# Binder design against a DUF6978 family protein from Ruminococcus

The target is a DUF6978 family protein from Ruminococcus, and the binder is an 85-residue minibinder.

Target sequence: MGKQVPLSTEQARELIELLKRKVIEQTYYIPNGSGRFEFEVVSDNDQSFVVHVQRKGINHDNCTYLGRLPNGTVLLRLDVGKNLKHYDRKTNTYISGSHLHFYSEEYGTETIPFDVENKELVDICMEFFKEFHIVEPPMVAQVELLT

Starting binder, the first current lead: MKKLKVRVYINDDDDPGDKDGYRKFIFRLDGNTLTVTDGDTTTSQTVTTEDDVIDFLYRVLRRLISSKQLRRLYKVIQKIARRMR

Co-folded model of the target and the binder:
């Protein structure tokens, strides 16, 4: 494989906005503790993407949702957590709490705050699917045993 | 006290491409009361056995979602029913 031309910010944005559909019919469950799942989505022009959802760390409310190219290039990432703090290179500011990353050639990423107040991880998952333009997502469920 | 809550998003494979073609259901088991919430509509019934749970959920859901979607919910329905053990 020869060297690839770097992905421009504009190209990444176009890829994010392509309408995408699940490949496999399957129900995915938000992990109850540390865990992950991923699945493939495909656009109308046959571009493949991987959606990855991961829950880890000490706090079970912390979760990462991302959409990437098969080669590993992350196009869009949502980091959920109350204790998160992120330095945004474009604005030279800190973002506290949950935030959404967009691929940026110049800055690596460009980041905005993302309001997840009073939302469950499965609700946030569906919001991420909308941000990644997944128009036919798989079924996603969250199970909670209460005492 | 038996307590379980399940939140599930179900897409409608019979109408692909519709951005609003998915639907959220909330199933709540609180002791012997099983509740299904679909948007603004809540349906409840007293349940005592696994079969009570399965019968109720099937009866409610078959009117709201396709047979294909209902088959994909089998494991969710079983998980709720098994809480009655």
């Amino acid at each position: 494989m020869g060297k690839q031309v770097p992905l421009s910010t504009e190209q990444a944005r176009e890829l994010i906005e392509l309408l995408k559909r699940k490949v496999i019919e399957q129900t995915y469950y938000i992990p109850n503790g540390s865990g992950r799942f991923e699945f493939e989505v495909v656009s109308d022009n046959d571009q493949s993407f991987v959606v990855h959802v991961q829950r880890k760390g000490i706090n079970h409310d912390n979760c990462t949702y991302l959409g990437r190219l098969p080669n590993g290039t992350v196009l869009l990432r949502l980091d959920v957590g109350k204790n998160l703090k992120h330095y945004d290179r474009k604005t030279n500011t800190y973002i506290s709490g949950s935030h959404l990353h967009f691929y940026s050639e110049e800055y690596g990423t460009e980041t905005i705050p993302f309001d997840v107040e009073n939302k469950e991880l499965v609700d946030i998952c569906m919001e991420f699917f909308k941000e990644f333009h997944i128009v036919e997502p798989p079924m996603v469920a969250q199970v909670e045993l209460l005492t | 006290m038996k307590k379980l809550k399940v939140r599930v998003y179900i897409n409608d494979d019979d109408d692909p491409g519709d951005k609003d073609g998915y639907r959220k259901f909330i199933f709540r088991l609180d002791g012997n009361t099983l509740t299904v919430t679909d948007g603004d509509t809540t349906t409840s019934q007293t349940v005592t056995t696994e079969d009570d749970v399965i019968d109720f959920l099937y009866r409610v859901l078959r009117r709201l979602i396709s047979s294909k979607q209902l088959r994909r919910l089998y494991k969710v329905i079983q998980k709720i029913a098994r809480r009655m053990r």

Every structure and every outcome below is computed: a prediction model's view of the interface, not a laboratory measurement, decides how each candidate is judged.

## 1. D18S + R72W

The candidate carrying D18S + R72W was predicted to bind about as well as the current lead, which was kept. D18, in a binder loop, had no steady target contact, and neither did S18. R72, on the binder's second helix, lay against the target's M139; W72 touched both E25 and M139. The binder's D20 also gained a salt bridge with the target's K130. The added contacts brought no predicted gain, and the model does not show why.

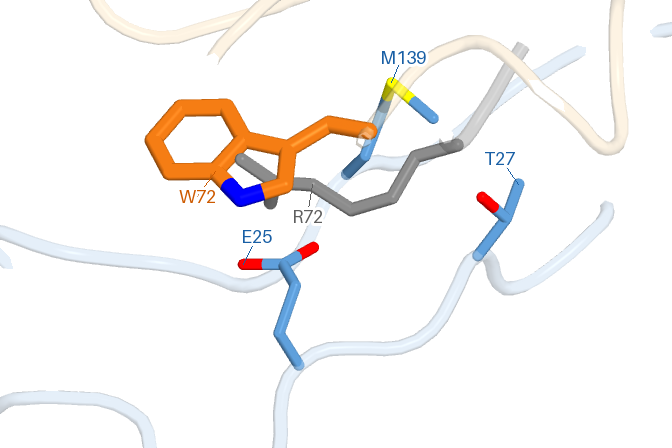
Close-up of R72W, with the old side chain in gray, the new one in orange and target residues E25, T27 and M139 in blue. Dashes in these pictures mark polar contacts in a single prediction; the discussion ignores those that don't recur across predictions.

## 2. K3F + L4Y + V76L

K3F + L4Y + V76L was predicted to impair binding, so the current lead stayed. In that lead, K3 and L4 sat on the first strand, against the target's L146 and L145, and K3 also shared a backbone H-bond pairing with L146. V76, on the second helix, touched Y29. The new interface was not modelled with confidence, so its contacts cannot be read. One possible reason is that Y4 put a larger, more polar side chain where L4 had met L145.

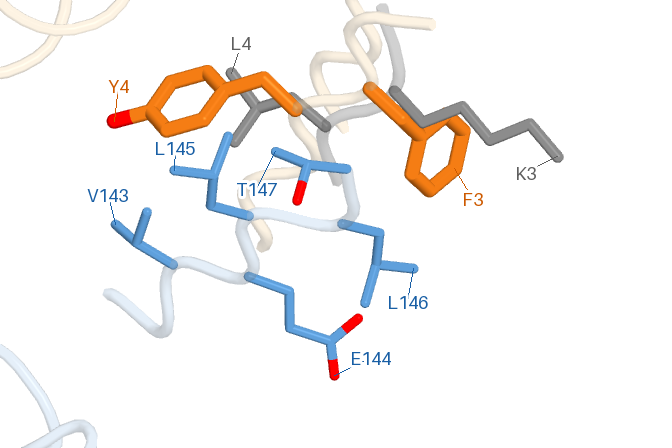
Close-up of K3F and L4Y, with target residues V143, E144, L145, L146 and T147.

## 3. R7F + Y9F

R7F + Y9F scored below the current lead in the predictions and was not carried forward. Both positions are on the first strand. R7 had formed a salt bridge with the target's E120 and touched V122, while Y9 lay against V122, D123 and M126 and made an H-bond to D123. The model gave no reliable placement for the replacements. F has no hydroxyl, so the loss of the D123 H-bond may have contributed.

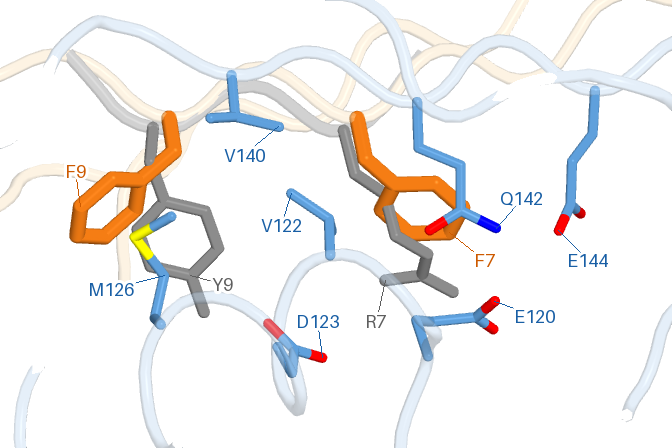
Close-up of R7F and Y9F, with target residues E120, V122, D123, M126, V140, Q142 and E144.

## 4. K3L + V6I + K79I

K3L + V6I + K79I was predicted to improve binding and became the current lead. L3 kept the backbone pairing and side-chain contact with the target's L146. I6, on the same strand, and I79, on the second helix, both still met V143. The unchanged K75 gained contact with Y29. The partners were thus largely the same, and the likely benefit was nonpolar side chains replacing charged ones beside L146 and V143. The three changes came together, so none can be credited alone.

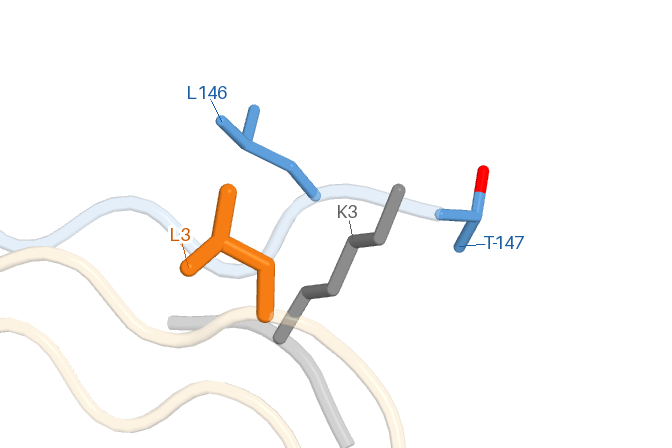
Close-up of K3L, with target residues L146 and T147.

## 5. Y9V + K19Q

Y9V + K19Q was predicted to impair binding severely, and the current lead remained in place. Y9 had combined contacts to the target's V122, D123 and M126 with an H-bond to D123. K19, in a loop, had only grazed K130. Neither replacement was placed with confidence. V is smaller than Y and has no hydroxyl, so it probably could not replace either the aromatic contact or the H-bond.

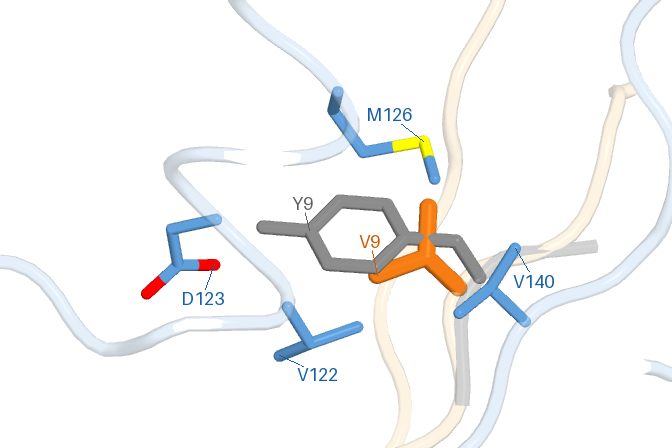
Close-up of Y9V, with target residues V122, D123, M126 and V140.

## 6. L3K + L73R + K75R

L3K + L73R + K75R scored far below the current lead by prediction and was dropped. L3 had met the target's L146; on the second helix, L73 had touched M139 and K75 had touched Y29. No dependable interface was modelled for the new side chains. K3 was already present in the starting design and K75R kept its positive charge, so L73R, which set a charge where a nonpolar contact had been, is the likelier cause. No candidate tested it alone.

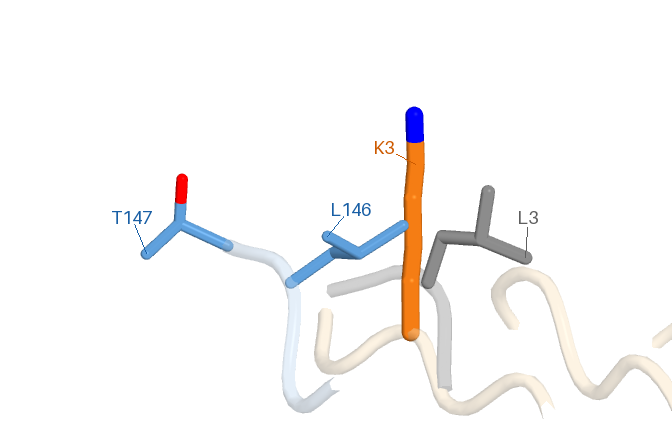
Close-up of L3K, with target residues L146 and T147.

## 7. L4F + Y22M + R72H

L4F + Y22M + R72H was predicted to impair binding, leaving the current lead unchanged. F4 shifted from the target's L145 to V143, and M22, on the second strand, from M126 to P137. In the lead, R72 had touched M139 and held a salt bridge with E25; H72 only touched E25. Contact with Y29 passed from K75 to I79. H is usually less positively charged than R, so the missing salt bridge may explain part of the drop.

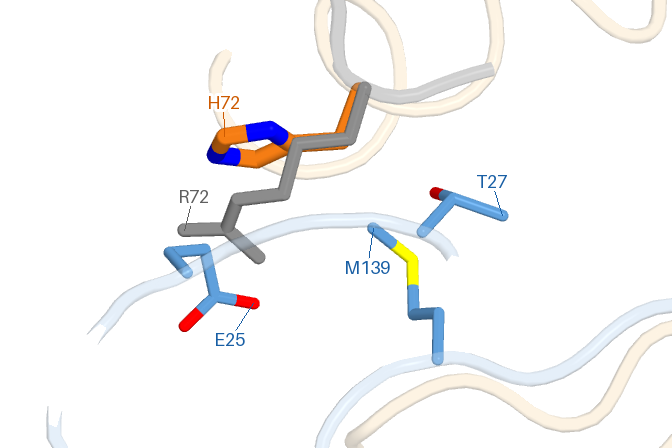
Close-up of R72H, with target residues E25, T27 and M139.

## 8. K5E + Y9R + R72E

K5E + Y9R + R72E was predicted to be far weaker than the current lead, which was retained. K5, on the first strand, had paired through its backbone with the target's E144. Y9 had met V122, D123 and M126, and R72 had held its salt bridge with E25. The new arrangement was too uncertain to interpret. Two of the changes probably brought negative charge near target glutamates, a plausible source of repulsion.

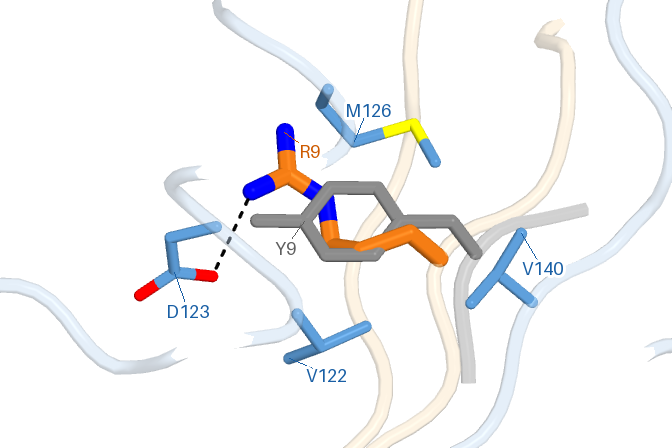
Close-up of Y9R, with target residues V122, D123, M126 and V140.

## 9. K5R + R7A

K5R + R7A was predicted to improve binding by a large margin and became the current lead. R5 kept the backbone pairing with the target's E144 and added salt bridges with E120 and E144. A7 gave up the side-chain contacts of R7, including its salt bridges with those same glutamates, but kept its backbone pairing with Q142. K24, on the second strand, gained a salt bridge with E120 and V8 gained contact with M139, while K75 lost Y29. The favorable charge appears to have moved from position 7 to position 5, though the pair was tested only together.

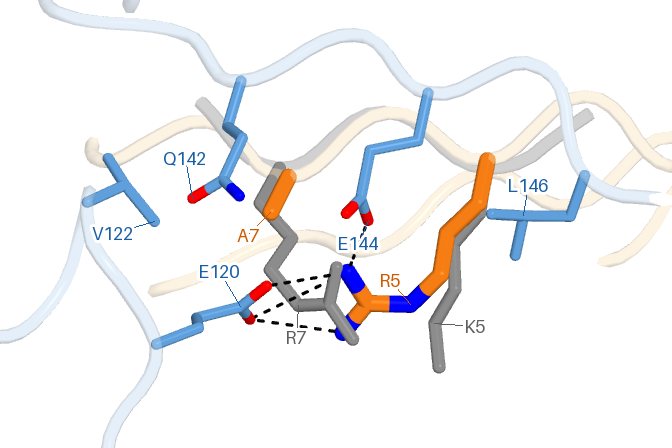
Close-up of K5R and R7A, with target residues E120, V122, Q142, E144 and L146.

## 10. R5S + Y9F

R5S + Y9F scored far below the current lead in the predictions and was not adopted. S5 kept only the backbone pairing with the target's E144, losing both salt bridges. F9 still met V122, D123 and M126 but no longer made the side-chain H-bond to D123. K24 lost its salt bridge with E120 and V8 lost M139. New contacts from N11 to P137 and Q69 to M139, and a backbone H-bond from R72 to T27, did not compensate. The lost polar and charged interactions offer a likely explanation.

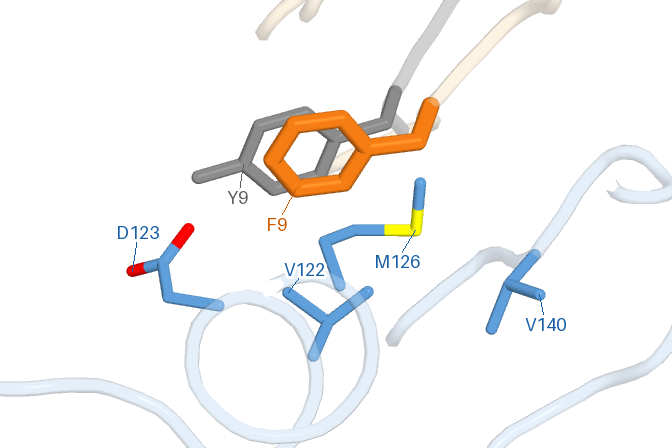
Close-up of Y9F, with target residues V122, D123, M126 and V140.

## 11. R5E + L73M

R5E + L73M was predicted to impair binding strongly, and the current lead stood. E5 retained the backbone pairing but lay near the target's E144, where R5 had formed salt bridges with E144 and E120. M73 made only slight contact with M139, and K24 lost its salt bridge with E120. Like charges at position 5 probably hurt, although the weaker contact at position 73 may also have counted.

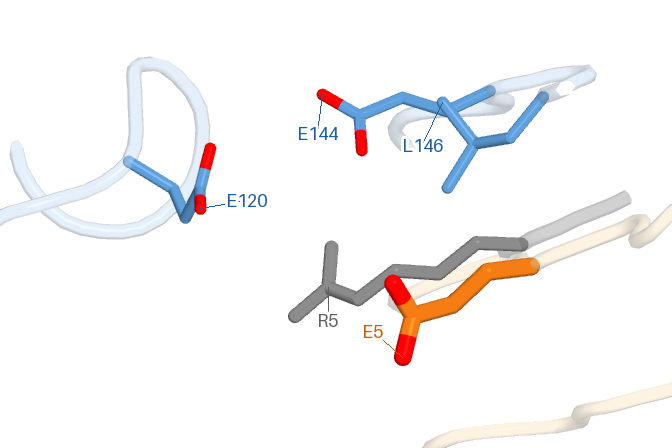
Close-up of R5E, with target residues E120, E144 and L146.

## 12. R5Y + I6M + K24R

R5Y + I6M + K24R was predicted to bind far less well than the current lead and went no further. R5 had bridged the target's E120 and E144, I6 had met V143, and K24 had formed salt bridges with E120 and D123. The replacements could not be located reliably. K24R preserved positive charge, but Y5 is neutral and could not restore the salt bridges of R5, which may be part of the reason.

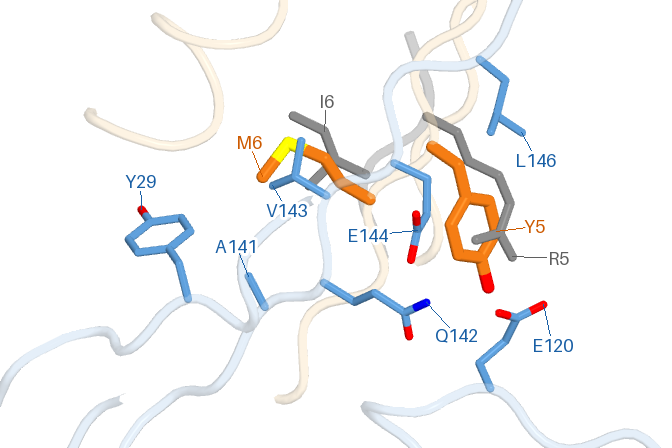
Close-up of R5Y and I6M, with target residues Y29, E120, A141, Q142, V143, E144 and L146.

## 13. L4N + Y22L

L4N + Y22L scored far below the current lead by prediction, so neither change was kept. L4 had only light contact with the target's V143, E144 and L145, and N4 had similarly light contact with E144, L145 and L146. At position 22, firm contact with M126 and P137 became marginal. R72 gained a backbone H-bond to T27. Loss of the aromatic ring of Y22 may have mattered, but N4 also put a polar side chain in a largely nonpolar area.

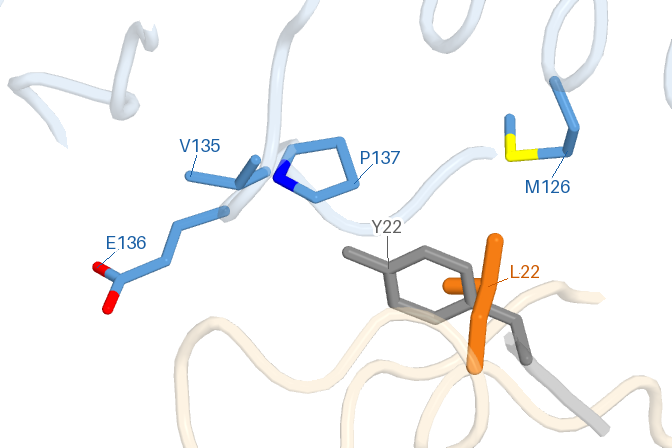
Close-up of Y22L, with target residues M126, V135, E136 and P137.

## 14. L3A + R5L

L3A + R5L was predicted to impair binding, and the current lead was kept. A3 preserved the backbone pairing with the target's L146 but not the side-chain contact. L5 touched L146 and kept its backbone pairing with E144, but lost the salt bridges with E120 and E144. K24 also lost E120, while K2 gained contact with L146. The extra nonpolar contact probably did not make up for the lost charge pairing.

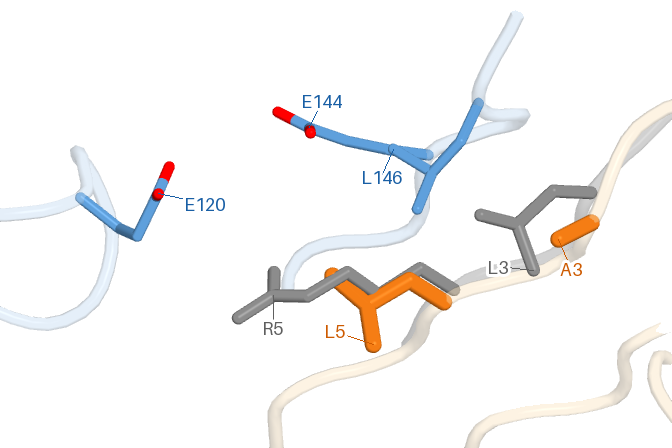
Close-up of L3A and R5L, with target residues E120, E144 and L146.

## 15. V8P + R83S

V8P + R83S scored below the current lead in the predictions and was set aside. V8, on the first strand, had touched the target's M139 and A141; P8 kept only A141. R83, near the end of the second helix, had grazed L145, and S83 had no steady contact. R5 lost its salt bridge with E144, and R72 lost E25 and M139. P is generally a poor fit within a strand, which may account for the wider disturbance.

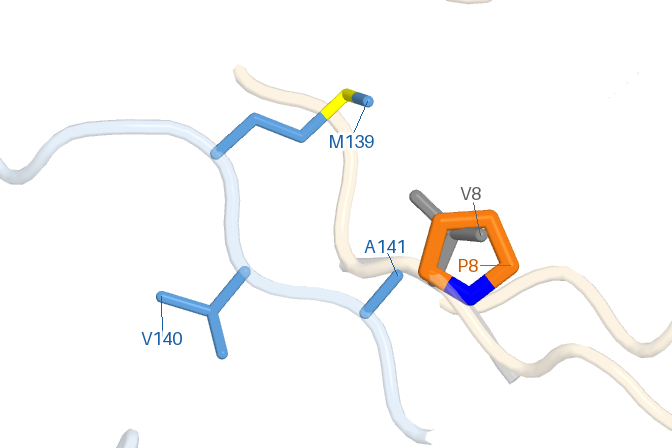
Close-up of V8P, with target residues M139, V140 and A141.

## 16. M1F + L3F + A7L

M1F + L3F + A7L was predicted to impair binding and did not replace the current lead. F1 lost the slight contact M1 had made with the target's L146, while F3 kept both the contact and the backbone pairing there. L7 gained contact with E120, V122 and Q142. Even so, V8 lost A141 and K24 lost its salt bridge with E120. The larger side chain at position 7 may have disturbed its neighbors, but the combination leaves this uncertain.

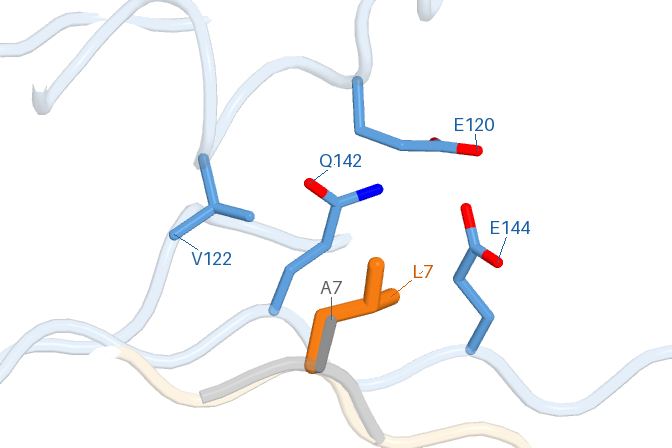
Close-up of A7L, with target residues E120, V122, Q142 and E144.

## 17. N11R + Y22W

N11R + Y22W was predicted to improve binding and became the current lead. N11, toward the end of the first strand, had no steady target contact; the side chain of R11 made an H-bond to the backbone of the target's V135. W22 met the same M126 and P137 as Y22 had. The new H-bond and the larger aromatic surface are both plausible contributors, and their effects were not separated.

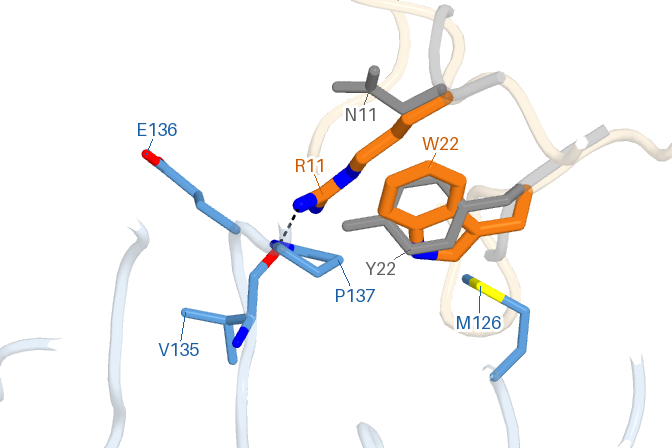
Close-up of N11R and Y22W, with target residues M126, V135, E136 and P137.

## 18. R11Q + L73E

R11Q + L73E was predicted to impair binding by a large margin, so the current lead was retained. Q11 lost the H-bond to the backbone of the target's V135 and had no steady contact. E73 barely reached M139, which L73 had met firmly. A charged side chain in place of a nonpolar one beside M139 probably contributed, alongside the lost H-bond.

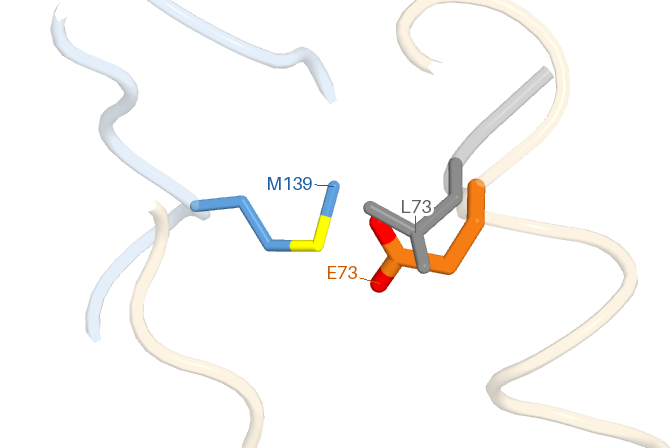
Close-up of L73E, with target residue M139.

## Final design

The best design overall was the candidate from section 17, which joined K3L + V6I + K79I, K5R + R7A and N11R + Y22W. It scored far above the starting design, and its interface was modelled with confidence.

Final binder sequence: MKLLRIAVYIRDDDDPGDKDGWRKFIFRLDGNTLTVTDGDTTTSQTVTTEDDVIDFLYRVLRRLISSKQLRRLYKVIQIIARRMR

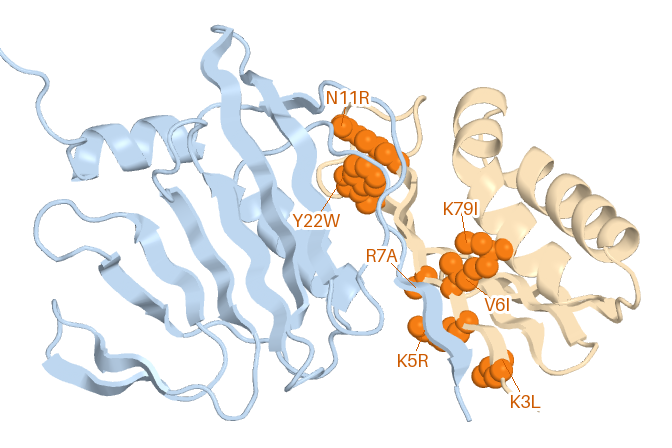
The whole final complex, with the target in pale blue, the binder in pale orange and the side chains that differ from the start as orange spheres.

## What this target wants from a binder

The predictions favor a first binder strand that pairs with the target's 140–146 stretch and alternates its chemistry. Nonpolar side chains suit positions 3, 4, 6 and 8, beside the target's L146, L145, V143, and M139 with A141. L, L, I and V were kept there; P at 8 and N at 4 are best avoided, as are the larger aromatics tried at 3 and 4.

Charge matters most at position 5, where R faces E120 and E144. S, E, Y and L all appeared in weaker candidates, and E adds like charge. K24 supports this patch through E120 and D123. With R at 5, small A at 7 was favored over L. Y9 should keep both its ring and its hydroxyl: F, V and R all accompanied predicted losses.

At the other edge, W22 suits M126 and P137, and R11 reaches the backbone of V135. On the second helix, L73 suits M139, while R, E and M there accompanied large drops. R72 can pair with E25, so E is a poor choice, although W was tolerated in the starting design. I79 offers a nonpolar contact for Y29.

Every candidate combined changes, so these preferences are inferences about positions, not isolated effects, and whether any of the designs really binds remains unknown.